Researcher: A tyrosine on one strand is the only aromatic residue at this site, on a DUF2283 domain-containing protein from an unclassified Synechococcus. The target sequence is MRPFIEFDPDVDAGYIRLTTAQVQSSEEIAPGVVLDFDKENQLVGVEVLSVHRQMDSDIKMLPQEIQDYIVLLRNSVLQEQLLS

The starting minibinder, with 93 residues, is MSAEEKAEEMLKEIAGEGDPEFVEDALALLMFGRKRVAREKDPEERQRLVETFKDKLARRIERYLEKSGSDFLKDPKKRRELLRYFVEVLLAQ

Structure prediction before any mutation:
């Protein structure tokens, strides 16, 4: 029900998982931002590469829902760094 | 040489010394995919994830080669060899 956020600091990549549905197709809508869709074209998750390298990059051209997920990932990564 | 080392070698052959970010990003996607595949316990979902990441990697590489004008992946043997290494890495524990 709520997004599940994963981040791998060794490869600087993250994933926001929205459902448990099977991924049927994927589309890279911006450099390092990949959308996964199920067979009904519903969003399953959002993959973000180069999270730290692109932490401040402009995402305003992306759909609002995707912007919100990327912000969630960025905030989760920053919080983990402050606690370490 | 491991499949990961062979994949990296082929990616460096594609990019040469001038585009280390391409190699770095492709390897990051491959290794991230390996971890996601390893966590999936359902064999059908694991295979689907392997195909998903294989396709993501192939599309990223094809986009790079189109910009650079290289015909590296137009050789069917080289394409199959690289994709085989990707699959081996994705299925590694």

Modeller: All the structures and binding outcomes here are computed, and none is measured. The start has no reliable pose on the target, so its contacts are unknown. Each mutant is made from and compared with the working design, the best so far.

Researcher: What is your verdict on A28M, in the binder's second helix: help, hindrance or neither?

Modeller: A predicted hindrance. The longer methionine may crowd its surroundings, but the pose remains too uncertain to tell.

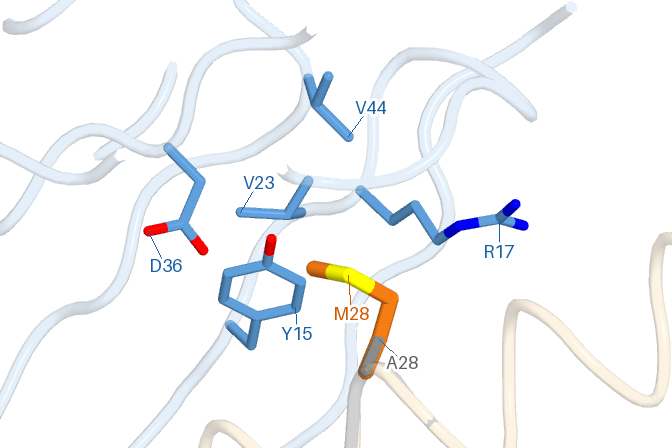
A28M near target Tyr15, Val23 and Asp36, with the old binder laid onto the new pose, the old side chain gray, the new one orange and target residues blue. Here and below, any dashes link polar atoms that lie close in one sampled model; a bond that most other predictions lack is treated as absent in the text.

Researcher: Is R39K, further along that helix, a gain-of-affinity mutation?

Modeller: No, predicted affinity is about the same. Lysine keeps the positive charge, and the binder still has no settled placement.

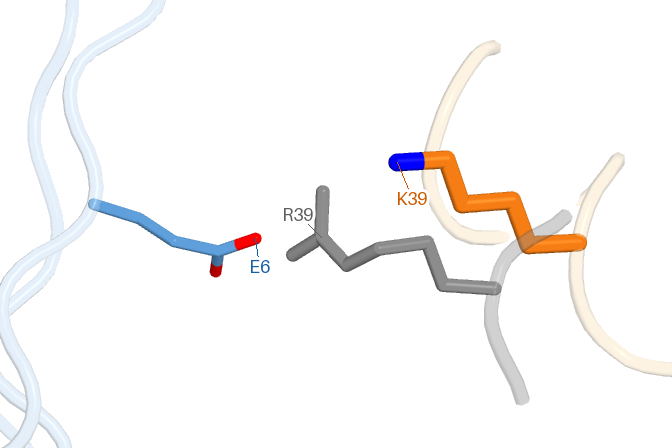
R39K with target Glu6.

Researcher: Does R48Q, in the third helix, give the target a stronger partner?

Modeller: No, an equivalent one in the model. Removing this charge leaves the pose unresolved, and we keep arginine.

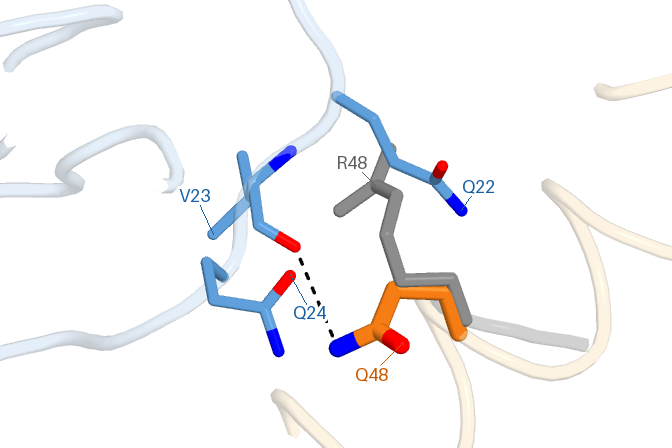
R48Q with target Gln22, Val23 and Gln24.

Researcher: Would D25Y in the second helix, together with R59K in the third, hurt binding?

Modeller: Yes, it's predicted to hurt. One trades an acid for a ring and the other shortens a basic side chain, but their effects can't be separated.

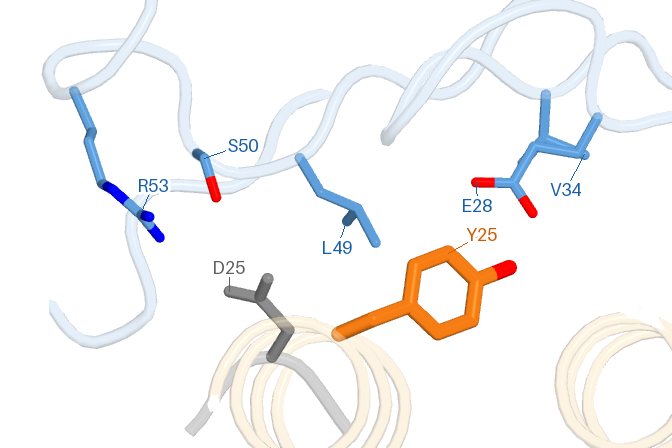
D25Y with target Glu28, Val34, Leu49, Ser50 and Arg53.

Researcher: True or false: with K56Q, in the third helix, the binder no longer binds as well.

Modeller: True, it is expected to bind less well. Losing a positive charge could matter against such an acidic site, though no dependable pose confirms that.

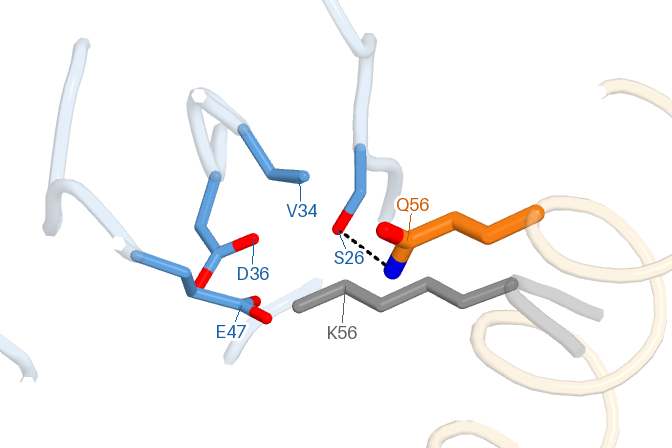
K56Q with target Ser26, Val34, Asp36 and Glu47.

Researcher: Is R59Y, one turn further on, a help, a hindrance or neither?

Modeller: A hindrance, as computed. A ring replaces a flexible, charged side chain, but there are no trustworthy contacts to explain the drop.

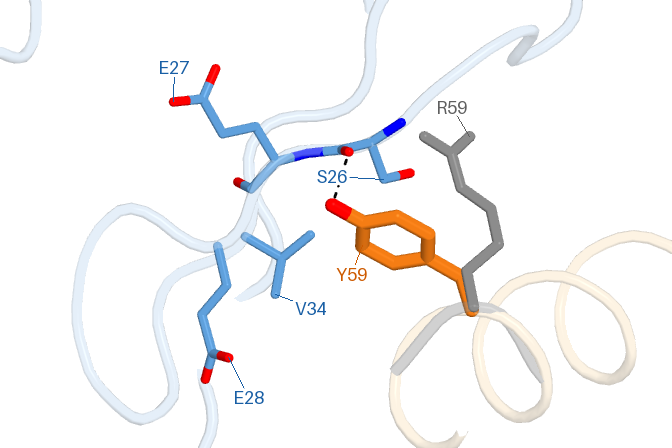
R59Y near target Ser26, Glu27, Glu28 and Val34, with the old binder laid onto the new pose.

Researcher: Does R36M, in the second helix, gain affinity?

Modeller: No, it reduces predicted affinity. Methionine is long but neutral, so the charge may be missed. The placement remains uncertain.

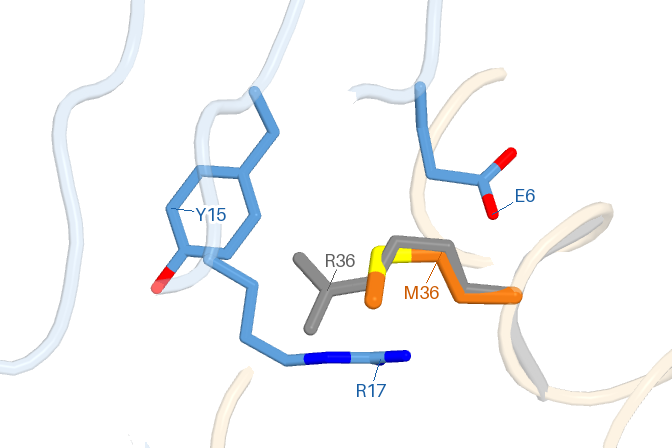
R36M near target Glu6, Tyr15 and Arg17, with the old binder laid onto the new pose.

Researcher: Could R36H make a stronger partner?

Modeller: No, the model gives a weaker one, again without a clear pose. Histidine is shorter and mostly uncharged, so both replacements suggest that arginine's charge or reach is useful.

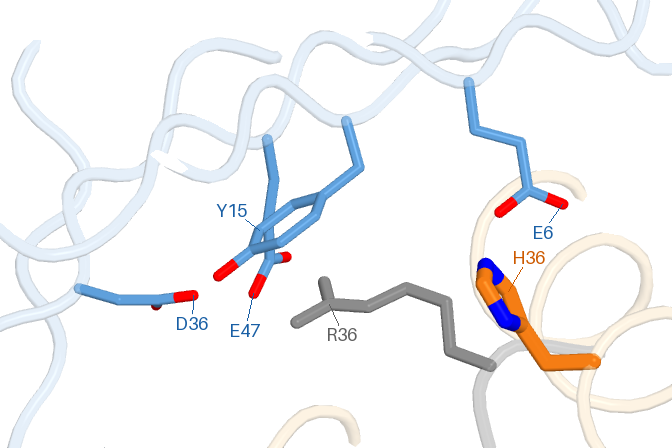
R36H with target Glu6, Tyr15, Asp36 and Glu47.

Researcher: Would F53Y, in the third helix, hurt how the binder sticks?

Modeller: No, it is predicted to help greatly, and a confident pose appears. Binder Tyr53 rests against target Glu47 and hydrogen-bonds to it. Phenylalanine lacks the hydroxyl for that bond, which plausibly anchors the complex. This becomes the working design.

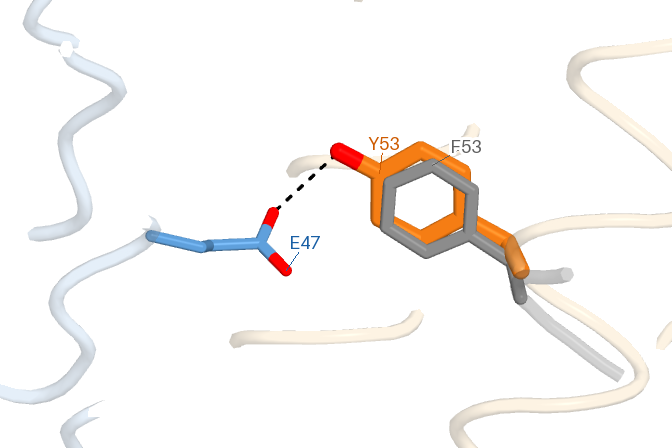
F53Y with target Glu47.

Researcher: Binder Asp25 now hydrogen-bonds to target Ser50 and forms a salt bridge with target Arg53. True or false: with D25L, it binds less well.

Modeller: False, predicted binding improves. Leu25 lies against the target's Pro31 and Gly32 loop, while binder Glu24 comes up against target Arg53. Covering that nonpolar loop seems worth more than the exposed polar bonds. D25L is carried forward.

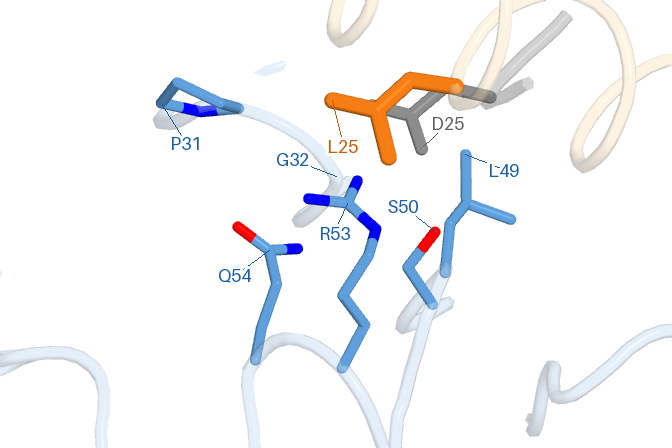
D25L with target Pro31, Gly32, Leu49, Ser50 and Arg53.

Researcher: Binder Lys56 lies along target Ser26 and Val34 and forms salt bridges with target Asp36 and Glu47. Your verdict on K56R?

Modeller: A large predicted hindrance. Arg56 meets target Tyr15 instead, and both bridges go, although binder Leu25 and Arg63 pick up target Leu49 and Glu28, respectively. Since glutamine also fared worse, the position probably needs lysine's slim shape as well as its charge.

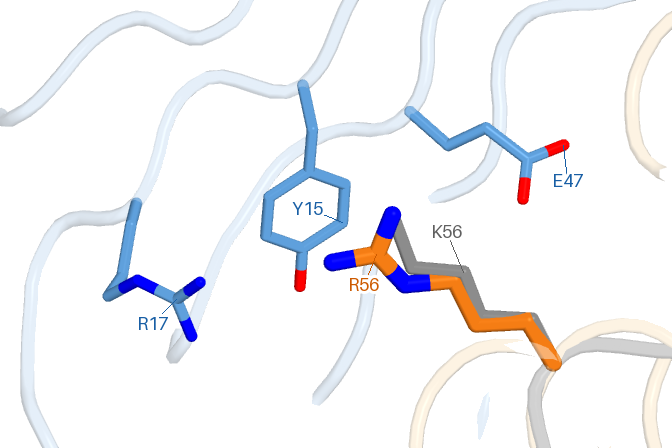
K56R near target Tyr15, Arg17 and Glu47, with the old binder laid onto the new pose.

Researcher: Binder Lys35 touches target Asp8 and Val11 and pairs with the charges of Asp8 and Asp10, while binder Arg36 leans on target Tyr15. Do K35P and R36K together gain affinity?

Modeller: No, predicted affinity falls sharply and the pose becomes unreliable. Proline removes a charge and tends to break helices, while lysine lacks arginine's flat end for stacking on a ring. Either could be responsible.

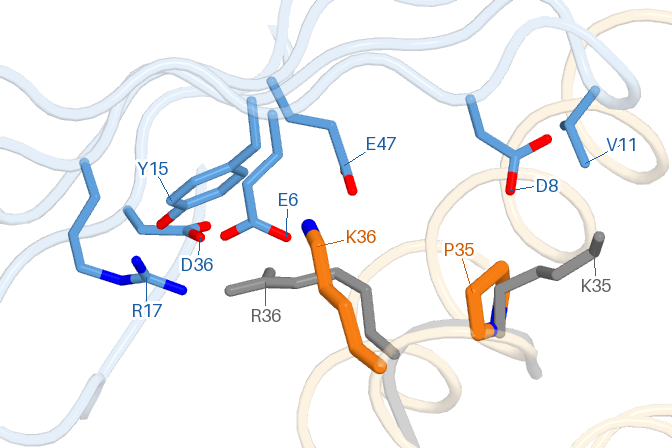
K35P and R36K near target Glu6, Asp8, Val11 and Tyr15, with the mutant laid onto the earlier design's pose.

Researcher: Binder Glu45, in the third helix, touches and hydrogen-bonds to target Gln22. Does E45F give a stronger partner?

Modeller: No, a computationally equivalent one. Phe45 only grazes target Thr20, and binder Thr52 settles against target Val23. The Gln22 bond looks dispensable, but the mutation isn't kept.

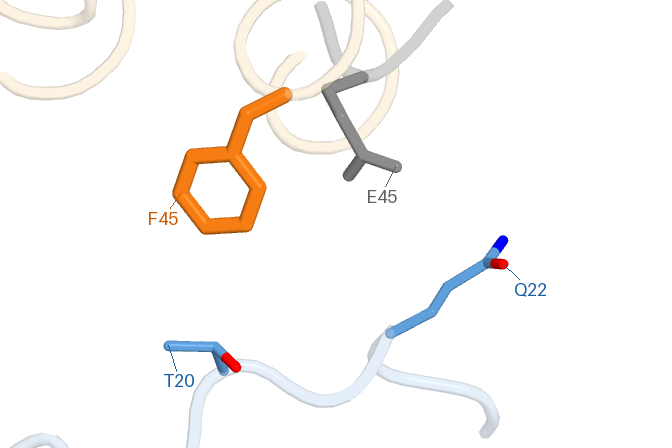
E45F with target Thr20 and Gln22.

Researcher: Binder Leu29, in the second helix, sits against target Leu49. Would L29F hurt?

Modeller: Yes, it's predicted to hurt badly. Phe29 reaches target Val34 and Glu47 as well as Leu49, and its neighbours shift. Binder Leu25 trades target Gly32 for Leu49, Thr52 gains target Val23, and Lys56 loses target Val34. The ring probably crowds a snug interface, despite touching more of it.

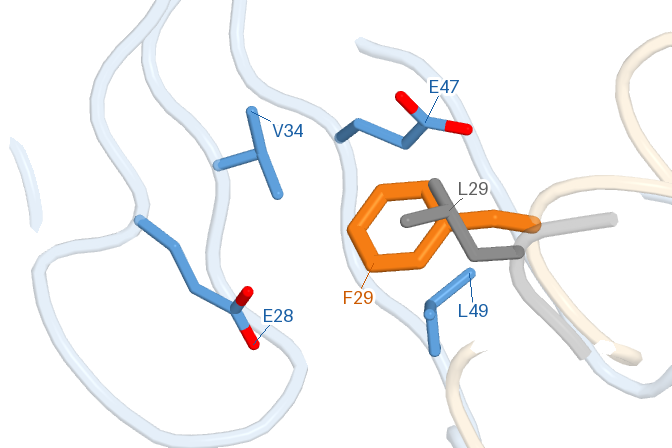
L29F with target Glu28, Val34, Glu47 and Leu49.

Researcher: Binder Tyr53 has that hydrogen bond and close contact with target Glu47. True or false: with Y53W, it no longer binds as well.

Modeller: True, modelled binding is far poorer, and no reliable pose remains. Tryptophan is bulkier and holds its hydrogen-bond donor elsewhere. Together with the phenylalanine result, that points to a need for a precisely placed hydroxyl.

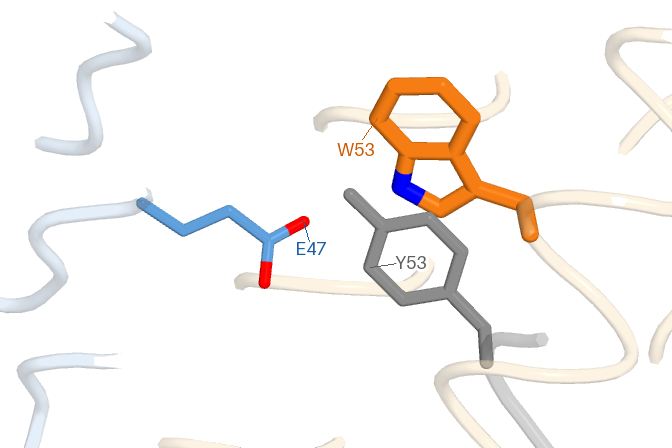
Y53W with target Glu47.

Researcher: Next door, binder Thr52 just brushes target Val23 and Ser26. Is T52L a help, a hindrance or neither?

Modeller: Neither, really, in the prediction. Leu52 makes fuller contact with Val23, but that nonpolar patch apparently adds little. Threonine stays.

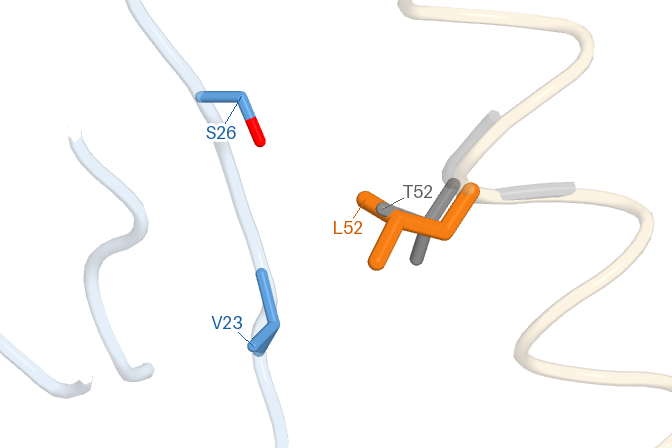
T52L with target Val23 and Ser26.

Researcher: Binder Glu45 still bonds to target Gln22, and binder Leu49, a turn away, has no lasting target contact. Do E45A and L49M together gain affinity?

Modeller: Yes, predicted affinity improves. Neither new residue touches the target consistently, but binder Glu21 gains a salt bridge with target Arg53. The effect may be indirect, through how the helices sit. Local contacts don't explain it, and neither mutation can take the credit alone. Both join the working design.

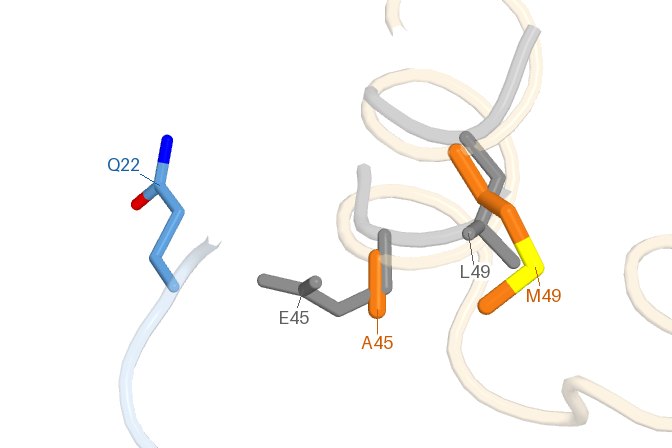
E45A and L49M with target Gln22.

Researcher: In the second helix, binder Glu21 has that bridge to target Arg53, and binder Phe32 covers target Asp8, Ala13, Gly14, Tyr15 and Glu47. Does E21L with F32E give a stronger partner?

Modeller: No, a much weaker one in the model, with no dependable pose. Leucine cannot form the bridge, and glutamate swaps a well-seated ring for a negative charge beside target acids. The latter looks more disruptive, but neither is tested alone.

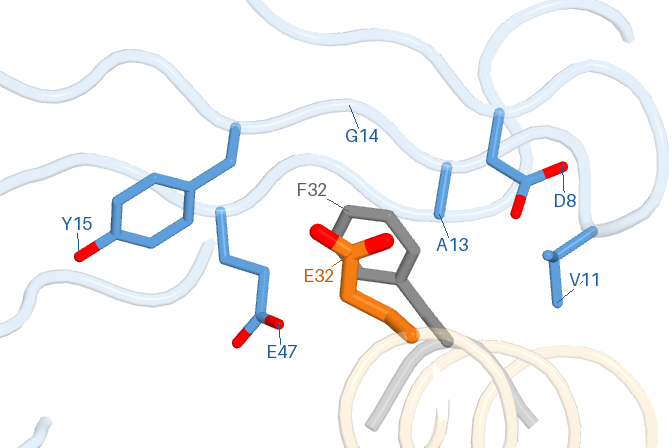
F32E with target Asp8, Val11, Ala13, Gly14, Tyr15 and Glu47.

Researcher: Which design comes out best overall?

Modeller: The one with D25L, E45A, L49M and F53Y, which has a confident interface and is predicted to bind far better than the start. Its sequence is MSAEEKAEEMLKEIAGEGDPEFVELALALLMFGRKRVAREKDPEARQRMVETYKDKLARRIERYLEKSGSDFLKDPKKRRELLRYFVEVLLAQ

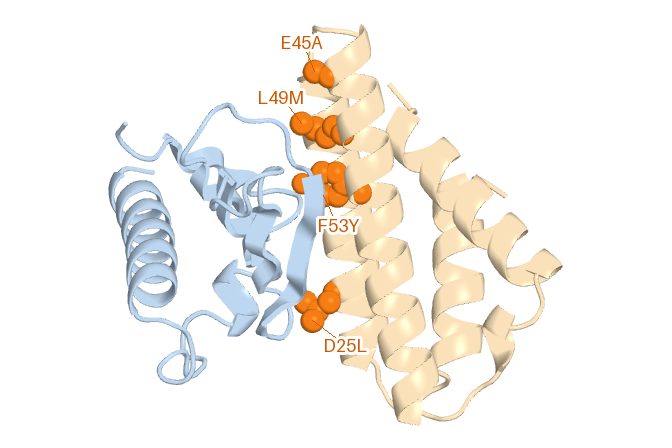
The final complex, with the target pale blue, the binder pale orange and side chains that differ from the start as orange spheres.

Researcher: So what does this target want from a binder?

Modeller: The predictions favor two helices that lay a nonpolar patch across its strands, edged with matching charges. Binder Tyr53 supplies a hydroxyl to target Glu47, and Lys56 bridges target Asp36 and Glu47. Phe32 covers the small Ala13 and Gly14 beside target Tyr15. Binder Ala28 and Leu29 fit against target Leu49, and Leu25 against the target's Pro31 loop.

Around that patch, basic binder residues meet target acids: Lys35, Arg36 and Arg39 face the Glu6, Asp8 and Asp10 cluster, while Arg60 and Arg63 face Glu28. Acidic Glu21 and Glu24 pair with target Arg53. Some of these roles rest on modelled contacts alone.

Binder positions 45 and 52 appear tolerant. The predictions argue against extra bulk at 28 and 29, against other aromatics at 53, and against replacing Arg36 or Lys56, even with arginine in the latter case. Less certainly, they discourage proline at 35 and an acid at 32.